The target was a DUF1850 domain-containing protein from Pseudomonadota, possibly a single domain of the full protein.

Target sequence: MNAICLLIAGVVHSSLTGQAFTLLWEHSVEKTRWEERYRIVGDRLELIEARVQGLGAGMEPAANAIMDQGWWKWKPERERLSELQLRFSTYAADYRICWPERCAALGSLLDGSLVNGDIVELRPCAAGAAQGAQR

The site combined several strands with neighboring loops, presenting a mixture of aromatic, aliphatic and charged side chains. The starting design was an 82-residue minibinder.

Starting sequence: MTEAEALERLERLKPYLTPAVYENVKELILRYYRKGGSAEIFEEKNFLVVPLSRRDENGEEVTAEVFYKRDREGKYRFNPIV

Predicted starting complex, target first:
Amino acid sequence: MNAICLLIAGVVHSSLTGQAFTLLWEHSVEKTRWEERYRIVGDRLELIEARVQGLGAGMEPAANAIMDQGWWKWKPERERLSELQLRFSTYAADYRICWPERCAALGSLLDGSLVNGDIVELRPCAAGAAQGAQR
Amino acid sequence: MTEAEALERLERLKPYLTPAVYENVKELILRYYRKGGSAEIFEEKNFLVVPLSRRDENGEEVTAEVFYKRDREGKYRFNPIV
């Protein structure tokens, strides 16, 4: 069974069971909302859809973007990734992650041990692998 | 960091930014200094980081941080995917 492991400095802190998840965040100045839907393909992550609500200042949606109810949506031309790297910042709203079970803020999934500037890595893993699987 | 230092750093980074990101970050730096605030710009762990600070009408600190991940082509984008 597939999962997404959340790591800080190579140590797995949490595991979210599922084949897919959505990453959500808000631009801290422009307040535009961003969503990226991912799926797990083998040991890789594939971004299957992205959308942004409002003007994407500093953002470059694909030329094939479609407007739907206030959101620009598109399928990025992206390679499969071995990981995502997310920056934790005390000066910006935290990332949120939605997986089949529920949605949560990134910081709440990591027992509150994050410090400003920490990098959280997201990697595919086997369910129940939160201990030692990614050493 | 002074406004001049922040803008100088931004110009050195320009080859690694899309035109839209460059103009947005430049406007943010200018905007915050015009409001009596400040900005910083630096690279850290494959991110371009732009912390911003000012005070509101009540004297309360208002902070924001804009950051971009470096993609596989070496360009900084808002998208966290490389």

All structures and binding outcomes here came from computation rather than experiment. Each round mutated the best binder so far, called the baseline.

## Round 1

Val49Tyr, Glu65Trp and Arg72Tyr introduced three aromatic side chains. Binder Val49 had rested against target Arg87, and binder Arg72 had contacted target Glu79 and Arg80. Binder Glu65, in the third strand, had formed a salt bridge with target Arg87 and hydrogen bonds with target Ser28, Ser89 and Tyr91.

The variant scored far below the baseline and could not be placed reliably on the target. Losing the polar network was a plausible cause, though added bulk could also have mattered.

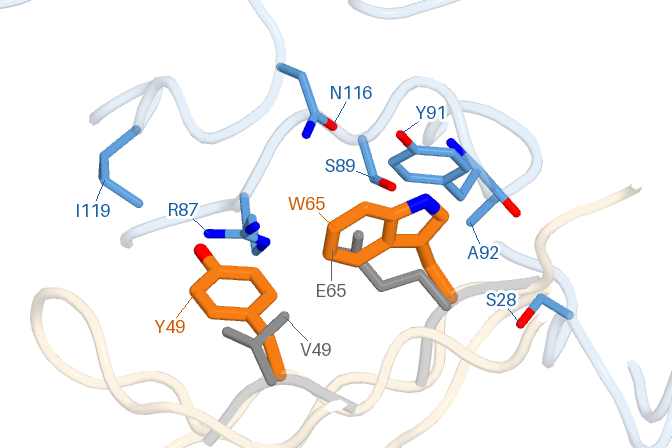
Glu65Trp and Val49Tyr are overlaid on the baseline pose near target Arg87, Ser89 and Tyr91, with old side chains gray, new ones orange and target residues blue. Throughout, dashed lines are the polar contacts of just the one model drawn; the discussion ignores those that don't recur across predictions.

## Round 2

Thr63Ile changed a third-strand residue that lay against target Tyr91.

Predicted affinity increased, and the mutation was kept. Isoleucine touched the same tyrosine, probably offering its ring a better nonpolar surface than threonine had.

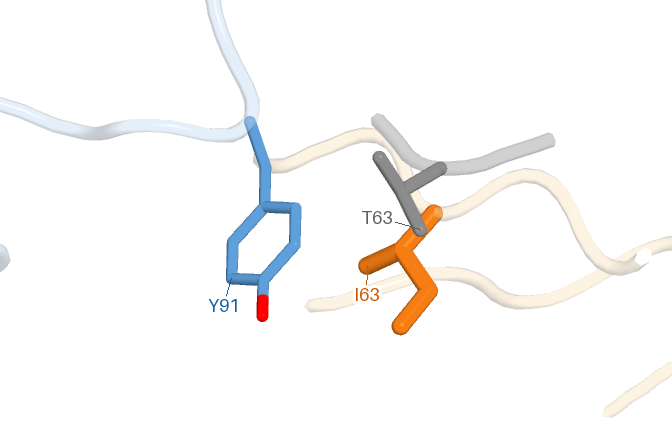
Thr63Ile is shown beside target Tyr91.

## Round 3

Asn24His altered the second helix, where asparagine had grazed target Ala57 and Gly58. Phe78Pro and Ile81Ser altered the binder's tail, where phenylalanine had contacted target Trp34 and Met59 and isoleucine had brushed target Glu36.

Predicted affinity decreased sharply, and the baseline stood. With no dependable pose, the contacts could not explain the loss.

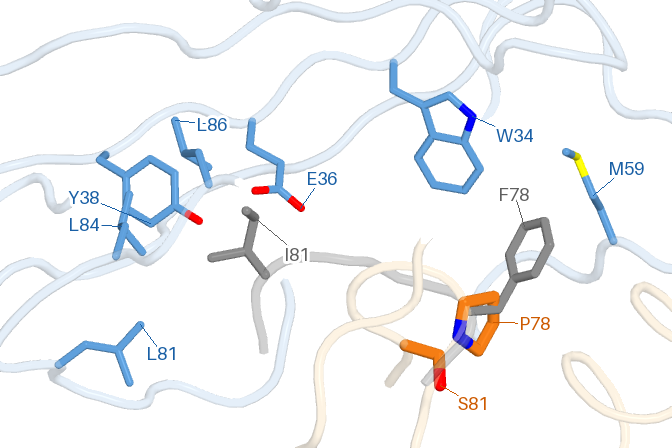
Ile81Ser and Phe78Pro are overlaid on the baseline pose near target Trp34, Glu36 and Met59.

## Round 4

Phe47Gly was paired with Val66Ile. Binder Phe47, in the second strand, had covered target Gln85, Arg87 and Ile119, while binder Val66 had met target His27 and Val29.

The pair scored far below the baseline. Isoleucine kept valine's partners, but glycine made no lasting contact, and binder Lys45 and Lys69 lost target Ile119 and Gln85, respectively. Removing the ring was the likelier cause, especially as glycine also tends to destabilize strands.

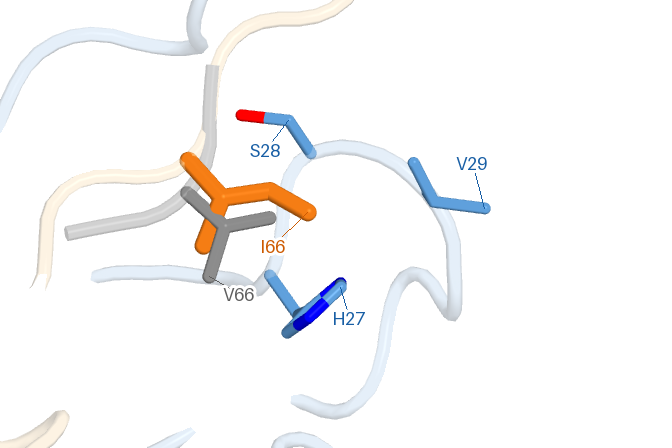
Val66Ile is shown with target His27, Ser28 and Val29.

## Round 5

Asn24His returned alongside Lys69Asn. Binder Asn24 had only skimmed target Ala57 and Gly58, and binder Lys69 had leaned on target Gln85.

This variant scored above the baseline and replaced it. Histidine packed against target Glu30, Ala57 and Gly58 and hydrogen-bonded to that glutamate, while binder Asn69 bonded to the backbone of target Gln85. Either new hydrogen bond could have contributed.

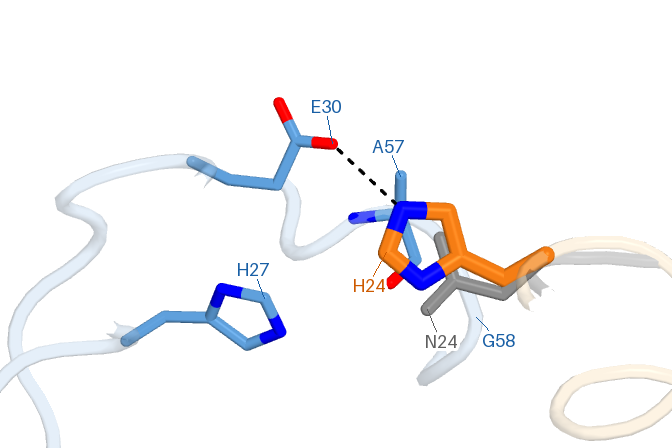
Asn24His is shown among target His27, Glu30, Ala57 and Gly58.

## Round 6

Arg72Tyr and Pro80Tyr changed two loop residues. The arginine had formed a salt bridge with target Glu79 and bonded to the backbone of target Arg80. The proline had nestled against target Trp25, Glu36 and Leu86.

Predicted affinity decreased greatly, and no trustworthy pose emerged. Tyrosine may have been too large for the proline's niche, although the arginine's charge was lost too.

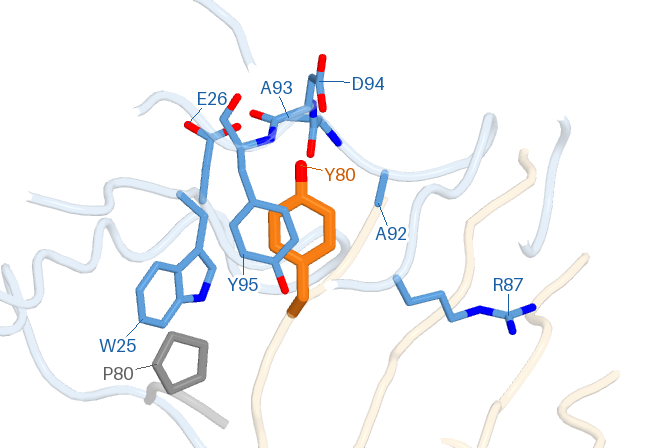
Pro80Tyr is overlaid on the baseline pose near target Trp25, Arg87 and Tyr95.

## Round 7

Phe47Asp, Ile63Leu and Phe78Tyr came together. Binder Phe47 had contacted target Gln85, Leu86, Arg87 and Ile119; binder Ile63, target Tyr91; and binder Phe78, target His27 and Met59.

The result scored far below the baseline. Aspartate formed a salt bridge with target Arg87 but lost the ring's other partners. Leucine stayed on target Tyr91, and the new tyrosine met target Trp34 and Met59. Binder Glu65 also lost its backbone bond to target Tyr91. A salt bridge apparently could not replace broad packing, though no mutation was isolated.

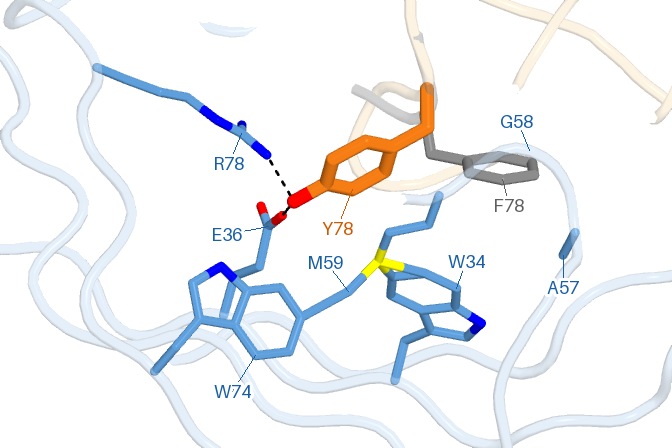
Phe78Tyr is shown near target Trp34, Glu36 and Met59.

## Round 8

Phe78Pro alone replaced the ring that touched target His27 and Met59.

Predicted affinity was essentially unchanged, so the baseline stayed. Proline lay against target Trp34 and Met59, suggesting that this position did not need an aromatic ring.

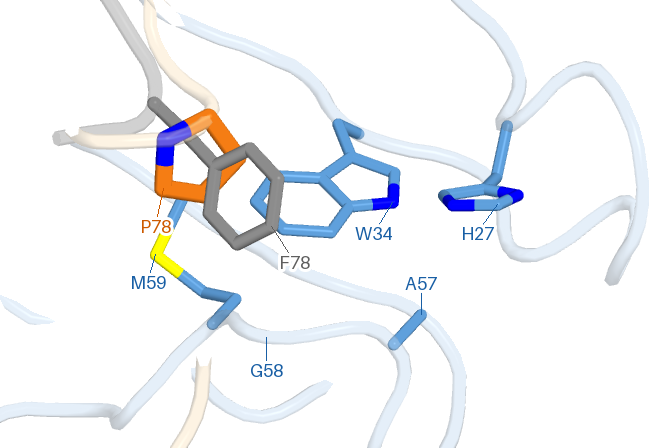
Phe78Pro is shown with target His27, Trp34 and Met59.

## Round 9

The mutations were Ala20Gly, Glu44Tyr and Phe78Leu. The alanine had grazed target Gly58 and Met59, the glutamate had paired with target Arg87, and the phenylalanine had touched target His27 and Met59.

The variant scored about level with the baseline and was not kept. Glycine's backbone bonded to target Glu60, tyrosine hardly reached target Arg87, and leucine met target Trp34 and Met59. The lost salt bridge was perhaps dispensable, or offset by the other changes.

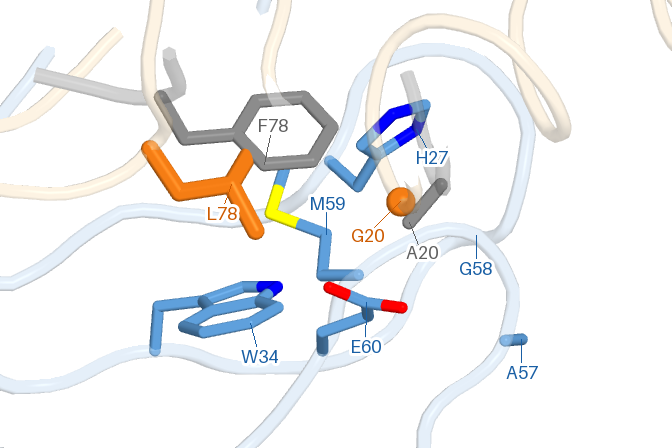
Phe78Leu and Ala20Gly are shown near target Trp34, Met59 and Glu60.

## Round 10

Phe47Glu, Phe78Met and Val82Trp were combined. Binder Phe47 had covered the patch around target Arg87 and Ile119, binder Phe78 had met target His27 and Met59, and the terminal valine had lacked a regular partner.

A large decrease in predicted affinity followed, with no reliable pose. Placing a charge at binder position 47 was again a suspect, as was the bulky new terminus.

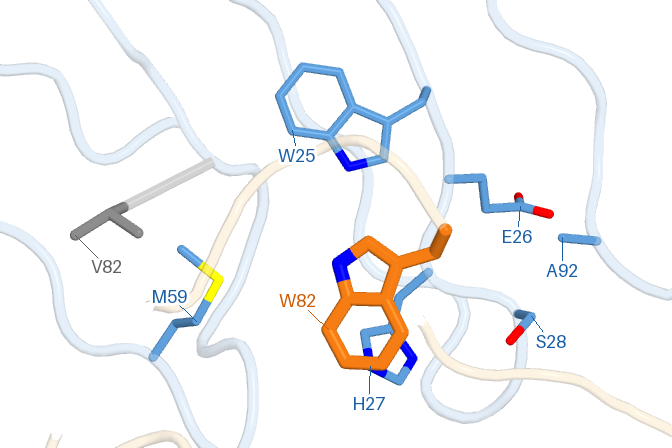
Val82Trp is overlaid on the baseline pose near target Trp25, His27 and Met59.

## Round 11

Ile63Tyr, Glu65Gln and Ile81Leu were tried next. Binder Ile63 and Glu65 had both touched target Tyr91, with the glutamate also bridging to target Arg87. Binder Ile81 had brushed target Glu36.

The combination scored far below the baseline. The new tyrosine stayed on target Tyr91, and leucine made only glancing contacts. Glutamine kept hydrogen bonds to target Ser28 and Ser89 but lost the salt bridge and the backbone bond to target Tyr91, suggesting that the negative charge mattered.

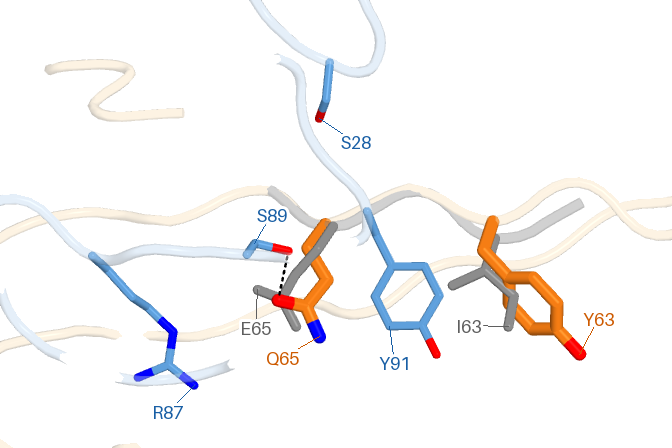
Glu65Gln and Ile63Tyr are shown with target Ser28, Arg87, Ser89 and Tyr91.

## Round 12

Phe67Ile joined Phe78Pro and Ile81Ser. Binder Phe67, in the third strand, had rested on target Arg87 and Ala92. Binder Phe78 had contacted target His27 and Met59, and binder Ile81 had skimmed target Glu36.

Predicted affinity increased, and all three were carried forward. Isoleucine kept target Arg87, proline met target Trp34, Gly58 and Met59, and serine made only light contacts. The binder's second helix gained contacts with target His27, Gly58 and Glu60, so smaller side chains may have let it settle differently. The baseline now held every mutation from round 3, whose effect evidently depended on the surrounding sequence.

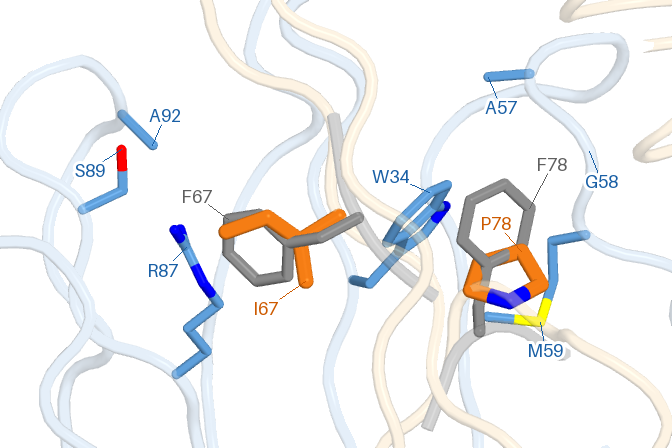
Phe78Pro and Phe67Ile are shown near target Trp34, Met59 and Arg87.

## Round 13

Leu28Met, Phe42Arg and Pro51Arg changed the second helix and first two strands. Only the leucine had made a consistent contact, with target Val29.

The variant scored above the baseline and took its place. Methionine kept that contact, and binder Arg51 both packed against and hydrogen-bonded to target Tyr91. This new interaction may have outweighed any repulsion between binder Arg42 and nearby target Arg87.

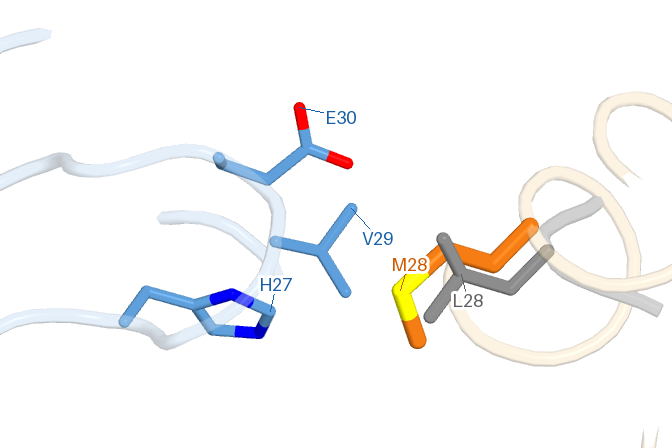
Leu28Met is shown with target His27, Val29 and Glu30.

## Round 14

Ala64Thr and Glu65Asn changed adjacent third-strand residues. The alanine had touched target Ser28, and the glutamate had linked target Ser28, Arg87, Ser89 and Tyr91.

Predicted affinity decreased steeply, and the binder's placement became uncertain. Shorter, neutral asparagine probably could not sustain the network, though threonine may also have interfered.

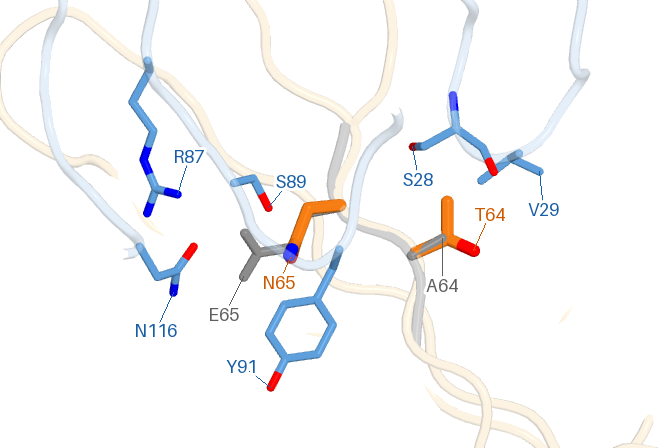
Glu65Asn and Ala64Thr are overlaid on the baseline pose near target Ser28, Arg87 and Tyr91.

## Round 15

Val66Gly removed a third-strand side chain that lay against target His27.

It scored below the baseline. Glycine only grazed target His27 and Val29, and binder His24 exchanged its hydrogen bond to target Glu30 for one to the backbone of target Val29. Valine likely supplied both packing and strand rigidity.

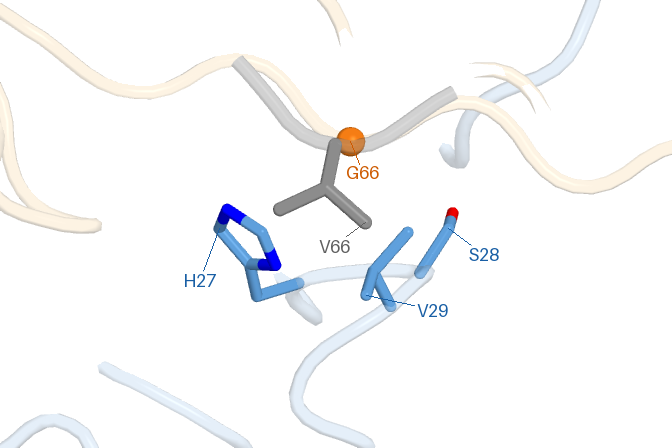
Val66Gly is shown beside target His27, Ser28 and Val29.

## Round 16

Ala20Val, His24Phe and Ala64Tyr enlarged three side chains. Binder Ala20 had touched target Gly58 and Glu60; binder His24, target His27, Glu30 and Ala57; and binder Ala64, target Ser28.

Together they scored far below the baseline. Valine kept the same partners, but phenylalanine shifted to target Val29 and tyrosine scarcely reached target Tyr91. Target Glu30 lost both its hydrogen bond to the histidine and its salt bridge with binder Arg31, which plausibly explained part of the decline.

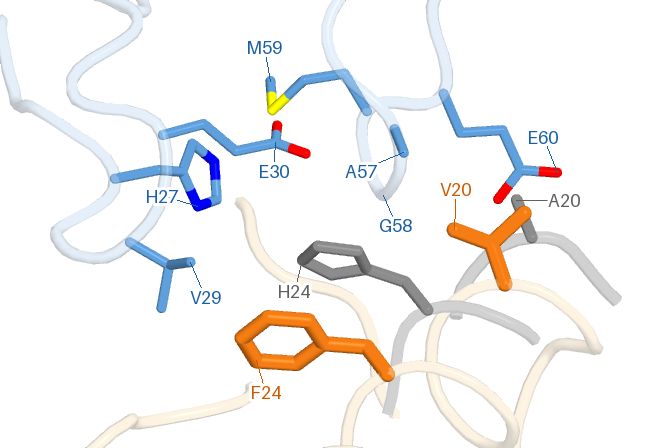
His24Phe and Ala20Val are shown near target Val29, Glu30, Gly58 and Glu60.

## Round 17

Val49Glu and Val66Trp replaced two strand valines. The first had brushed target Arg87, and the second had rested on target His27.

Predicted affinity decreased sharply, without a credible pose. Tryptophan may have crowded the target loop, or the extra carboxylate may have repelled the binder's other glutamates around target Arg87.

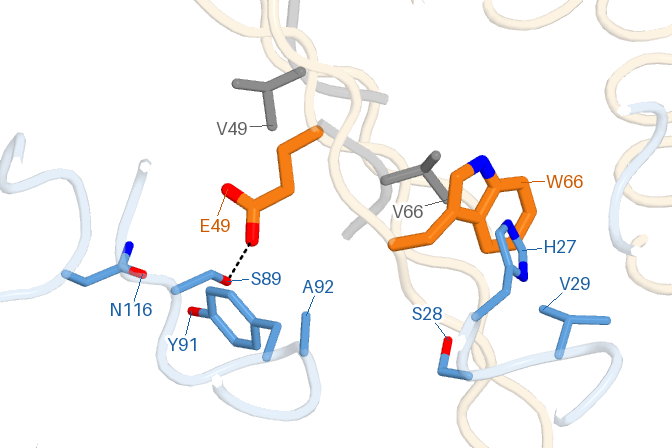
Val66Trp and Val49Glu are shown near target His27, Val29, Ser89 and Tyr91.

## Round 18

Ile63Leu, Arg72Leu and Pro80Leu introduced three leucines. The isoleucine had contacted target Tyr91, the arginine had skimmed the loop around target Glu79, and the proline had sat on target Trp25 and Leu86.

This variant scored below the baseline. Binder Leu80 additionally reached target Leu23 and Tyr95, while binder Leu72 remained peripheral. Packing on target Tyr91 weakened at binder positions 51 and 63, and binder Asn79 lost target Trp25 and Glu36. Those losses may have outweighed the added contacts.

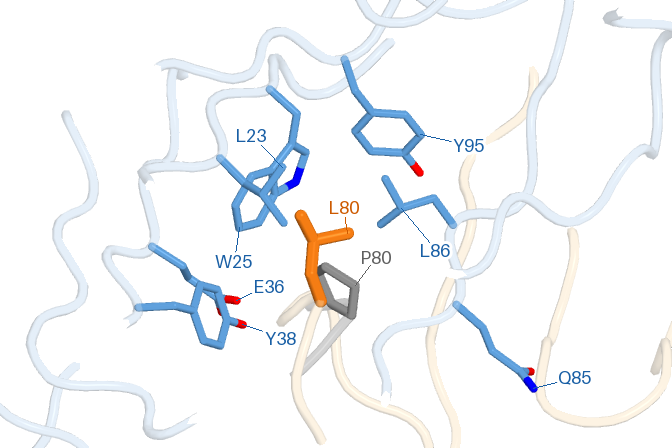
Pro80Leu is shown among target Leu23, Trp25, Leu86 and Tyr95.

## Round 19

Asn79Ala shortened a tail residue that had touched target Trp25 and Met59 and hydrogen-bonded to target Glu36.

Predicted affinity held about steady, and the baseline was retained. Alanine lay against target Trp25 and Trp34, so the hydrogen bond appeared to be replaceable.

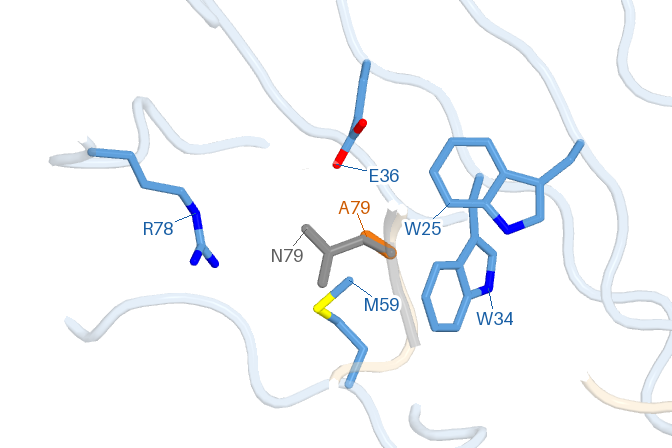
Asn79Ala is shown with target Trp25, Trp34 and Glu36.

## The final design

The best design came from round 13 and scored far above the start. It carried Asn24His, Leu28Met, Phe42Arg, Pro51Arg, Thr63Ile, Phe67Ile, Lys69Asn, Phe78Pro and Ile81Ser.

Final sequence: MTEAEALERLERLKPYLTPAVYEHVKEMILRYYRKGGSAEIREEKNFLVVRLSRRDENGEEVIAEVIYNRDREGKYRPNPSV

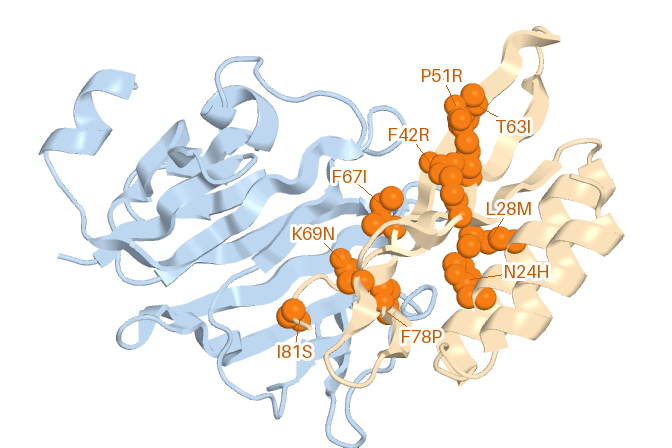
The final complex is shown with the target pale blue, the binder pale orange and side chains that differ from the start as orange spheres.

The predictions favored a binder whose strands engaged target Arg87 and Tyr91 through both packing and polar bonds. Binder Phe47 supplied a broad nonpolar face, and binder Glu65 a negative charge within a hydrogen-bond network. Every variant that replaced either scored far lower, although each carried other mutations. Against target Tyr91, isoleucine was preferred to threonine at binder position 63, and binder Arg51 belonged to a favorable combination.

Along target His27 to Glu30, the predictions favored a hydrogen-bonding histidine at binder position 24, a nonpolar side chain at 28, and compact residues at 64 and 66. The binder's tail was more permissive, accepting proline or leucine at 78 and alanine at 79, while the best designs kept proline at 80. The changes to avoid, mostly inferred from combined mutations, were glycine at binder position 47 or 66, an acid at 47, a neutral residue at 65, and large aromatics at 64, 66 or 80.